Reshaping a nanobody against a DUF5655 domain-containing protein

The starting design is a 116-residue nanobody that rests against a helix of its target, a DUF5655 domain-containing protein, and reaches the strand and loops nearby. Structures and outcomes here are all computed, with each effect judged from a predicted interface and nothing measured in a lab.

Target: MNLQASGAADCVEARWQRLPTTWRLMHERGGSPVLSRGVLALIEAASAEPSLRRLYPFTTRFTLWFSARTSHPFEVVAPAVEPLPGGRFQVLSPTRKRVIGEADTARAAVALVVAGLAQAPYSDPDSDPDADSDPDA

Starting nanobody: QVQLQESGGGLVQPGGSLRLSCAASGDVFNIHRIGWYRQSPGKQRELVATILSDGIKAHVYSVKGRFTISRENAKNAWYLQMNSLKPEDTGVYYCHALTRSVRNSWGQGTQVTVSS

This is the structural model for those sequences.
């Protein structure tokens, strides 16, 4: 069985609790208020989805990712999602190689993420997210 | 437990329309979301559209503007209206339900063939 699963529940919950605070601070200091507010909206919408709450959320730049693992190497298992400069949202395959869709609201974008997680067989298994976005950095 | 049955598939010419239906039975009040997926020969199953129990819906780029997911609460049924059909829309279309307890249910699929 997955060692990450037995100890990961507390780590995952702690991450969901801390991630909005991190992004709120970055919003106050960042030069991209539309994008950072968009990431906050995505985190809030995703945190309300039971199937995503069991995954480890992490970000690279303004992209929100969902990993089955709580430490590197991450195992991205759901579509990624990010805000666009115009206030819309974009949903990407786990490798960012395909644009799955676009949505007007964070809730609609997250609906695509959850639906993409349910695919069988699952989406793009070749996931290689940026390592320099390590949550410890 | 949720059981799903798709219907409405068939053979249609390019530019035509079809309406797929997904009828749900069993623990239908526990359904949180419904999705439509399709699988073309030799390809992986891919998402087409999804709708939450509160009516929020989204469609993938390849079908946006042509397909519309919808719900009819009185019949425990969901629909995929497919307009302006193209040969690349050919495949088996599956209905999927996700319950609030995170249980997944799939239908058996309905064939859609778009050809001259």
């Amino acid at each position: 069985m997955n060692l990450q699963a037995s100890g990961a529940a507390d780590c995952v919950e702690a991450r969901w609790q801390r991630l909005p605070t991190t992004w709120r601070l970055m919003h106050e200091r960042g030069g991209s208020p539309v994008l950072s507010r968009g990431v906050l909206a995505l985190i809030e919408a995703a945190s309300a989805e039971p199937s995503l709450r069991r995954l480890y959320p992490f970000t690279t730049r303004f992209t929100l990712w969902f990993s089955a693992r709580t430490s590197h190497p991450f195992e991205v298992v759901a579509p990624a999602v990010e805000p666009l400069p115009g206030g819309r949202f974009q949903v990407l395959s786990p490798t960012r190689k395909r644009v799955i869709g676009e949505a007007d609201t964070a809730r609609a974008a997250v609906a695509l993420v959850v639906a993409g997680l349910a695919q069988a067989p699952y989406s793009d298994p070749d996931s290689d997210p940026d390592a320099d976005s390590d949550p410890d950095a | 437990q949720v059981q799903l049955q798709e219907s409405g598939g068939g053979l249609v010419q390019p530019g035509g329309s079809l309406r797929l239906s997904c009828a749900a039975s069993g623990d239908v009040f526990n359904i949180h979301r419904i999705g439509w997926y399709r699988q073309s020969p030799g390809k992986q199953r891919e998402l087409v559209a999804t709708i939450l129990s509160d009516g929020i819906k989204a469609h993938v780029y390849s079908v946006k503007g042509r397909f519309t997911i919808s719900r009819e609460n009185a019949k425990n049924a969901w629909y995929l209206q497919m307009n302006s059909l193209k040969p690349e829309d050919t495949g088996v279309y599956y209905c999927h339900a996700l319950t609030r307890s995170v249980r997944n249910s799939w239908g058996q699929g309905t064939q859609v063939t778009v050809s001259s």

Residues are numbered sequentially along each chain, without an antibody numbering scheme. The nanobody's CDR2 lies along the target helix from Arg107 to Ala115, with framework residues Tyr37 and Leu47 covering Ala115. CDR1 reaches the target's Glu49, CDR3 meets its Pro50 and Ser51, and the nanobody's Tyr61 pairs backbones with the target's Ile100. Each candidate is compared with the template, the best design so far.

The first candidate puts proline in place of both Thr50 and Ala58 in CDR2. Thr50 rests on the target's Ala111 and Ala115, and Ala58 on its Leu112. Predicted binding is weaker. Both prolines touch Leu112, Pro58 adds Ala108, and the nanobody's His59 gains a backbone hydrogen bond to the target's Glu102. However, the nanobody's Arg33 loses its hydrogen bond to Ala111, and its Ile56 leaves the helix. Rigid prolines may distort this stretch, though neither can be blamed individually.

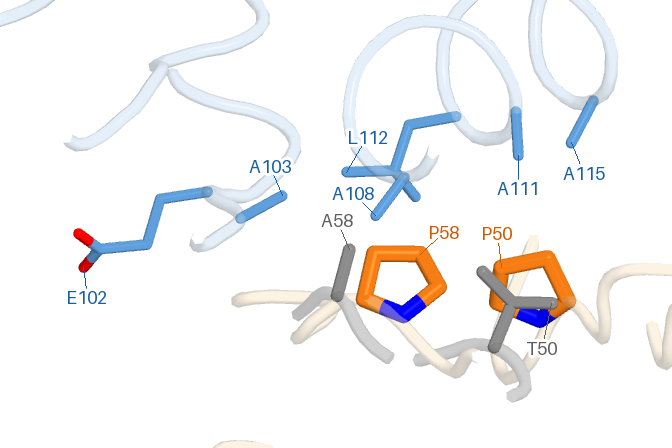
Prolines replace Thr50 and Ala58 near target Ala108, Ala111, Leu112 and Ala115, with old side chains gray, new ones orange and target residues blue. These views use one predicted model apiece and draw its polar contacts as dashes; the discussion ignores those that don't recur across predictions.

Next comes asparagine in place of Thr50, over those same two alanines, with valine in place of Lys57, which only grazes the target's Ala108. The modelled interaction gets much weaker. The nanobody has no reliably predicted position, so there are no new contacts to read. A polar amide may suit the alanine patch poorly, but the valine could also contribute.

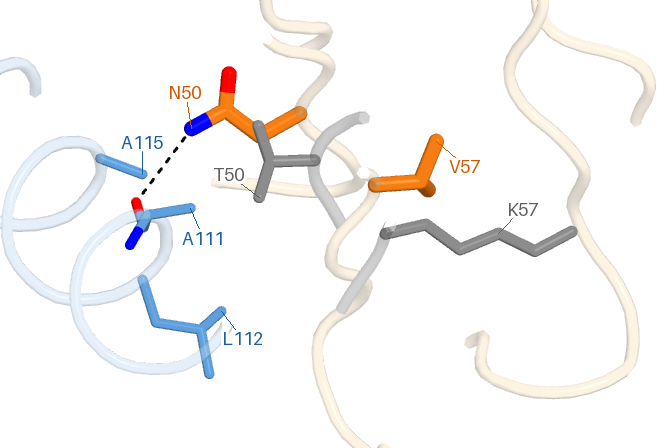
Asparagine at 50 and valine at 57, with target Ala111, Leu112 and Ala115.

Methionine in place of Ile56 changes a CDR2 residue lying against the target's Arg107 and Ala108. Predicted binding weakens. Methionine touches the same residues, so the contacts do not explain the loss. Perhaps a flexible chain sits less snugly than a branched one.

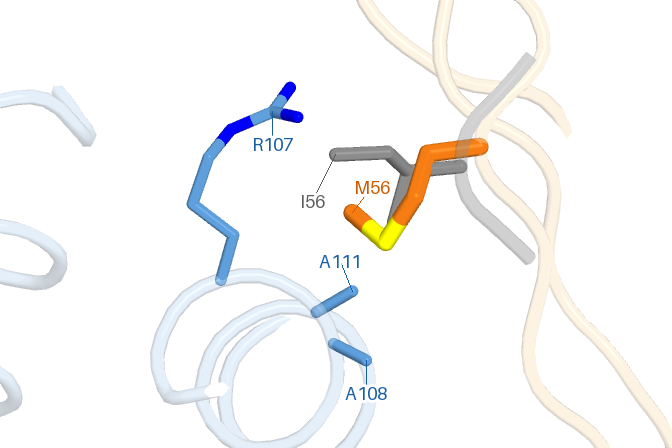
Methionine at 56 beside target Arg107, Ala108 and Ala111.

Another candidate has only isoleucine in place of Thr50, again over the target's Ala111 and Ala115. The result is far weaker predicted binding, and the placement of the nanobody becomes uncertain. Although the patch is nonpolar, it may lack room for isoleucine, or threonine's hydroxyl may help shape the nanobody.

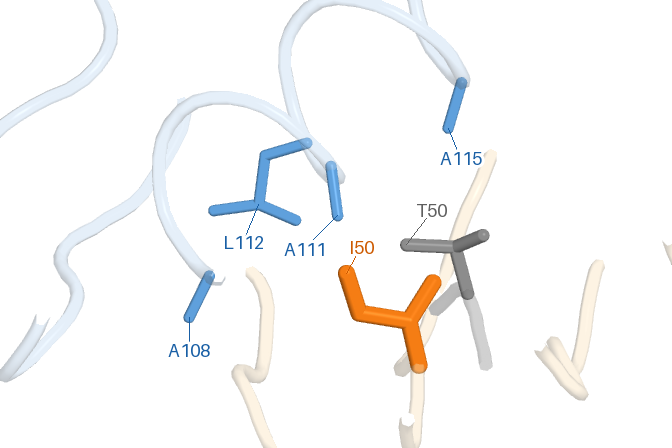
Isoleucine at 50, with target Ala108, Ala111, Leu112 and Ala115.

In CDR3, tyrosine in place of Leu98 comes with isoleucine in place of Val102. Leu98 just brushes the target's Ser51 and Val114, while Val102 sits against its Pro50 and Ser51. The modelled interaction weakens sharply. Tyr98 meets Val114, but Ile102 finds no consistent partner, and CDR1 loses its hydrogen bonds from His32 to the target's Glu49 and from Arg33 to its Ala111. The combined bulk may push the neighbouring loop out of position.

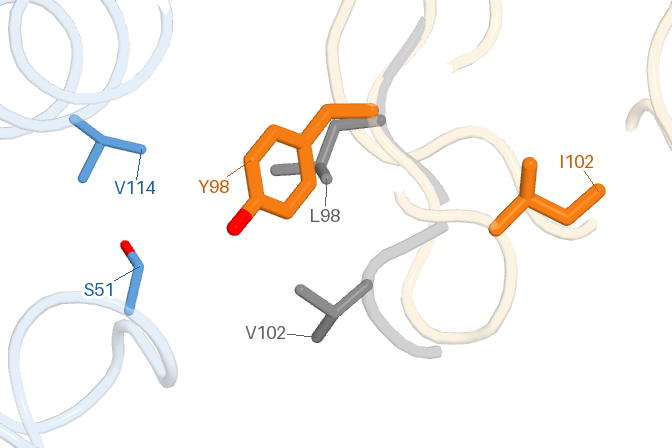
Tyrosine at 98 and isoleucine at 102 near target Ser51 and Val114, with the old nanobody laid onto the new pose.

Leucine in place of Arg33 alters a well-connected CDR1 residue. The arginine forms a salt bridge with the target's Glu49, hydrogen-bonds to the backbone of Ala111 and leans on Val114. Predicted binding is stronger, and this candidate becomes the template. Leucine keeps only the Val114 contact. A plausible reason is that holding a large charged group against a mostly nonpolar helix costs more than the salt bridge returns.

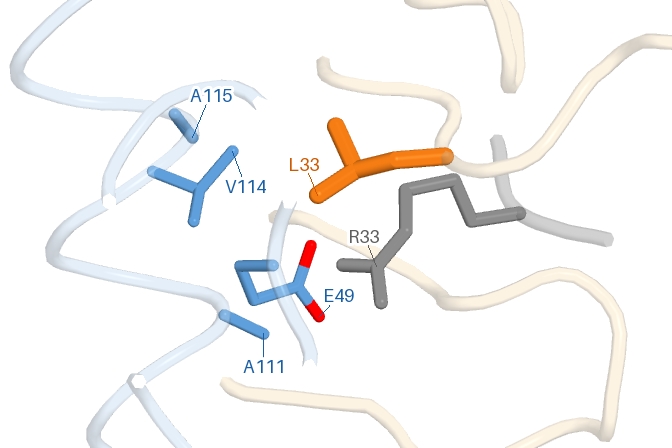
Leucine at 33 among target Glu49, Ala111, Val114 and Ala115.

The next candidate has glutamine in place of Leu33, which touches the target's Val114, and valine in place of Ile56, which touches Arg107 and Ala108. The modelled interaction gets stronger, and both changes enter the template. Gln33 keeps Val114 and restores the hydrogen bond to the Ala111 backbone, while Val56 keeps isoleucine's partners. Making that bond without a charge may be the advantage, though neither change is tested alone.

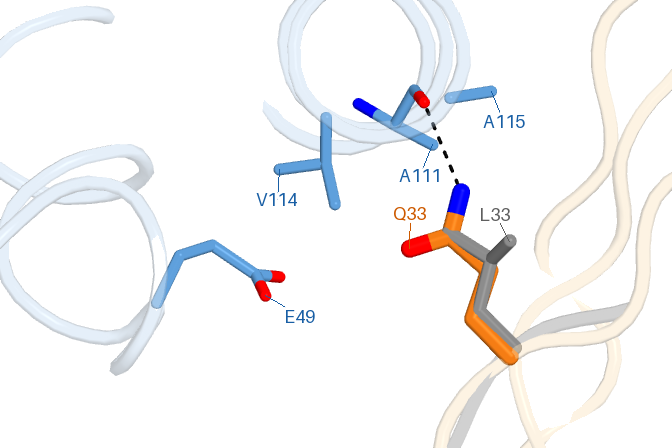
Glutamine at 33 among target Glu49, Ala111, Val114 and Ala115.

Threonine in place of Leu52 shrinks a CDR2 side chain that rests on the target's Ala111. Predicted binding is about the same, so the template stays. Threonine only skims Arg107 and Ala111, suggesting that close packing here contributes little.

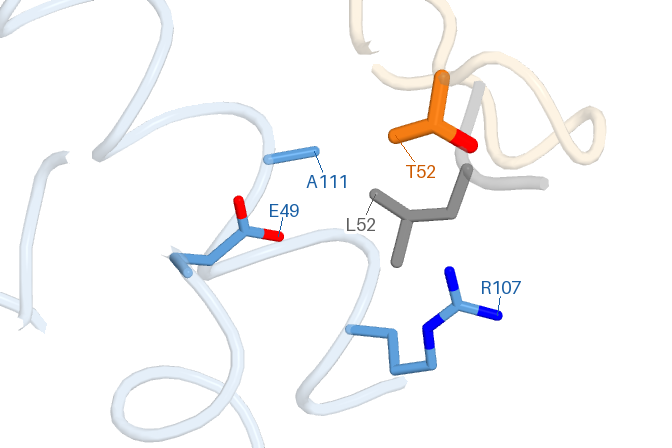
Threonine at 52 near target Glu49, Arg107 and Ala111.

Histidine in place of Asn104 changes a CDR3 residue in faint contact with the target's Ala118. The modelled interaction holds steady, and the change is not kept. The ring settles against Ala118, but this added contact is probably too peripheral to matter.

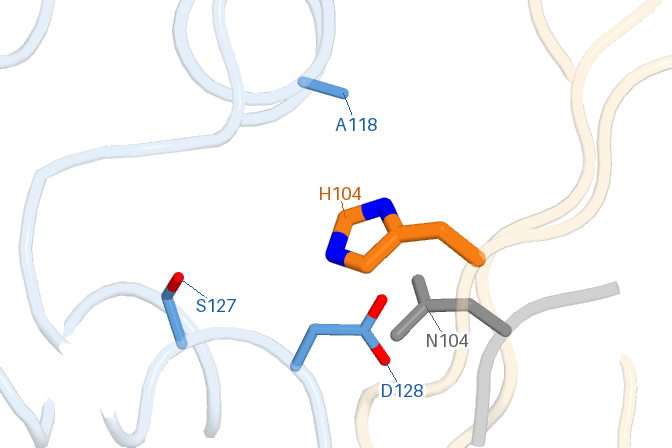
Histidine at 104 with target Ala118, Ser127 and Asp128.

Arginine in place of His59 is paired with threonine in place of Val102. His59 lightly touches the target's Gly101, Glu102 and Leu112, and Val102 lies against Pro50 and Ser51. Predicted binding hardly moves, leaving the template as it is. Thr102 keeps valine's partners. Arg59 makes a backbone hydrogen bond with the target's Glu102 but comes near its positively charged Arg88, and the nanobody's Thr50 loses contact with Ala111 and Leu112. The gains and losses may cancel.

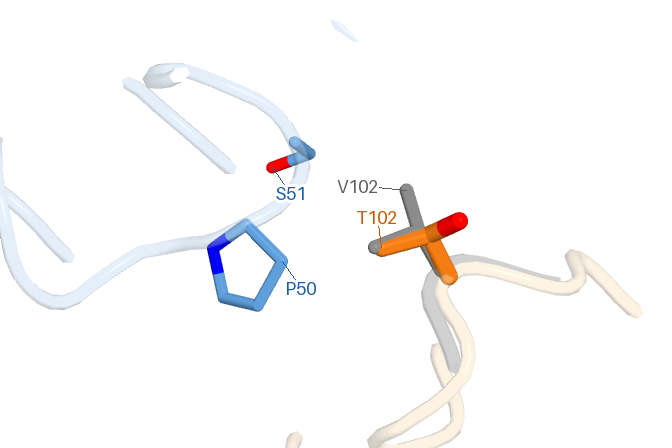
Threonine at 102 beside target Pro50 and Ser51, with the old nanobody laid onto the new pose.

Phenylalanine in place of Leu52, on the target's Ala111, comes with isoleucine in place of Val56, on Arg107 and Ala108. There is no real change in the modelled interaction, and neither is carried forward. Phe52 additionally reaches the target's Glu49 and Arg107, and Ile56 keeps valine's contacts, while the nanobody's Arg45 loses a backbone hydrogen bond to the target's Gln119. Position 52 seems to accept several sizes.

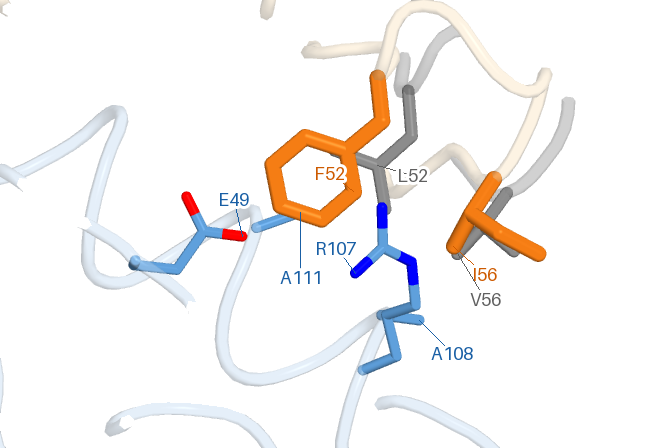
Phenylalanine at 52 and isoleucine at 56 near target Glu49, Arg107, Ala108 and Ala111.

Another pairing puts tryptophan in place of Val56, against the target's Arg107 and Ala108, and valine in place of Asn104, at the edge of Ala118. Predicted binding is much weaker, with no dependable arrangement of the complex. Tryptophan may be too large to fit beside the helix, although the change at 104 cannot be excluded.

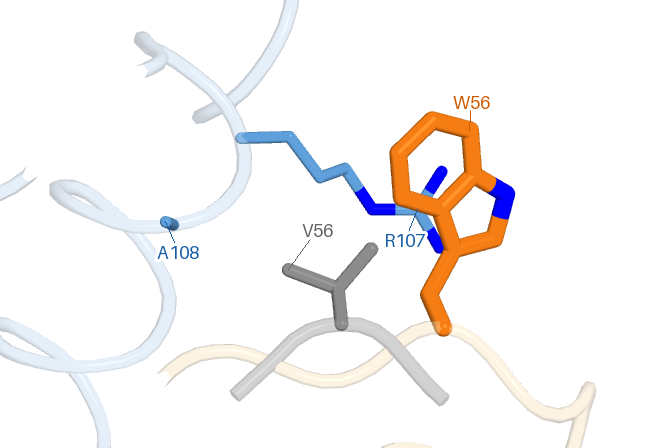
Tryptophan at 56 with target Arg107 and Ala108.

Valine in place of Gln33 swaps the residue that bonds to the target's Ala111 backbone and touches Val114. The modelled interaction becomes far weaker. Valine loses the bond and scarcely reaches Val114. Leucine also lacks that bond yet improves on arginine, so the likelier problem is valine's short reach.

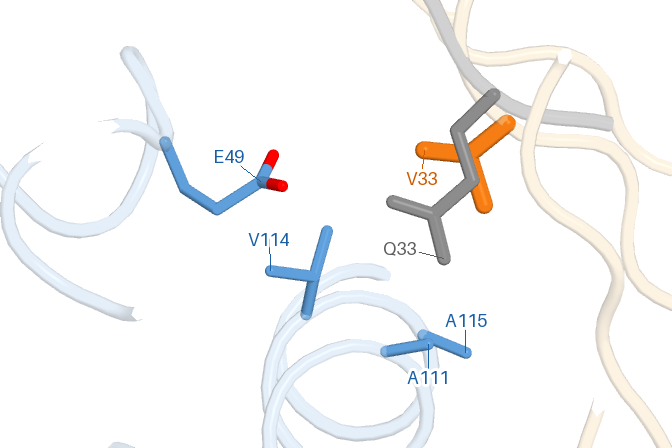
Valine at 33 among target Glu49, Ala111, Val114 and Ala115.

Phenylalanine in place of Lys57, which grazes the target's Ala108, accompanies glutamine in place of Val102, against Pro50 and Ser51. Predicted binding stays level, and the template is retained. Phe57 remains marginal, while Gln102 keeps both contacts and adds a hydrogen bond to the Ser51 backbone. That bond may do little more than replace one with water.

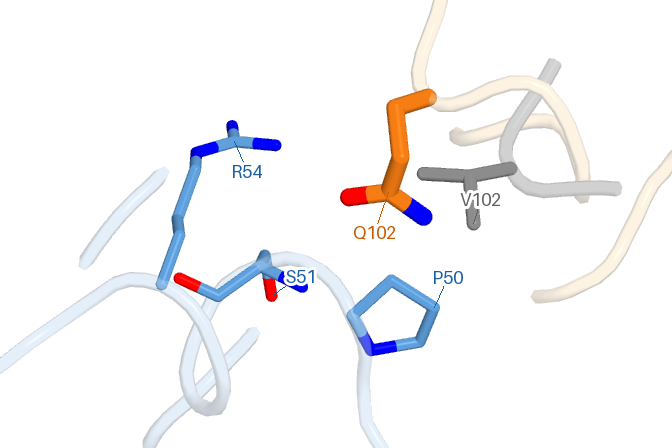
Glutamine at 102 near target Pro50, Ser51 and Arg54.

Alanine in place of Val56 trims the side chain touching the target's Arg107 and Ala108. The modelled interaction gets much weaker. The nanobody shifts, bringing Ala56 to the target's Thr105 and its own Leu52 onto Arg107 and Ala108, while Lys57 pairs backbones with the target's Asp104. In CDR1, His32 loses Glu49 and Gln33 loses its bond to Ala111. Valine's bulk apparently helps keep the nanobody in register along the helix.

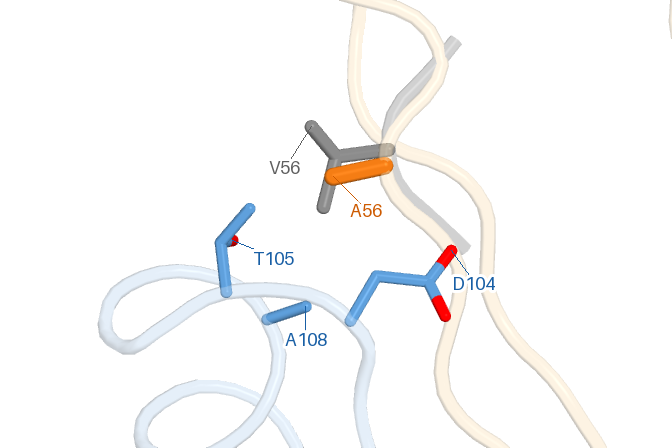
Alanine at 56 near target Asp104, Thr105 and Ala108, with the old nanobody laid onto the new pose.

The best design overall has glutamine in place of Arg33 and valine in place of Ile56. Its predicted binding is far stronger than the starting design's, and its interface is modelled with confidence.

Final nanobody: QVQLQESGGGLVQPGGSLRLSCAASGDVFNIHQIGWYRQSPGKQRELVATILSDGVKAHVYSVKGRFTISRENAKNAWYLQMNSLKPEDTGVYYCHALTRSVRNSWGQGTQVTVSS

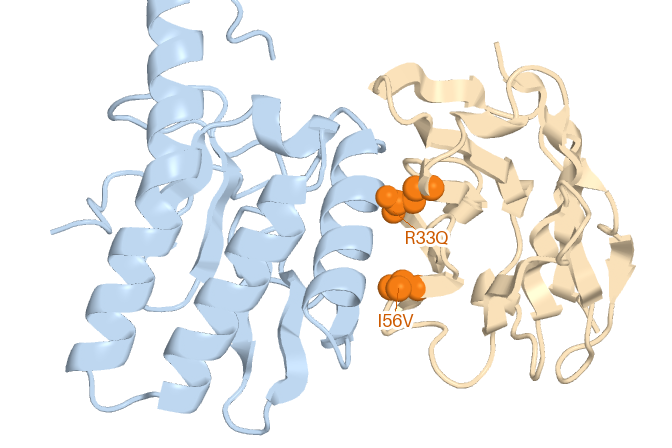
The final complex, with the target pale blue, the nanobody pale orange and the side chains that differ from the start as orange spheres.

The predictions favor a close, largely uncharged fit to the target's helix. Nanobody position 33 does best with a neutral side chain long enough to reach Val114, and the best design's glutamine also bonds to the Ala111 backbone. Position 50 favors threonine over Ala111, Leu112 and Ala115, and position 56 favors valine or isoleucine against Arg107 and Ala108.

Around these, the nanobody's His32 bonds to the target's Glu49, Asp54 forms a salt bridge with Arg107, Tyr37 and Leu47 cover Ala115, and Tyr61 pairs with Ile100, though no candidate changes them. Positions 52, 57, 59, 102 and 104 each accept some substitution without predicted gain. The predictions argue against arginine or valine at 33, isoleucine at 50, and alanine or methionine at 56. Paired changes also cast doubt on prolines in CDR2, asparagine at 50, tryptophan at 56, and extra bulk at 98 and 102 together.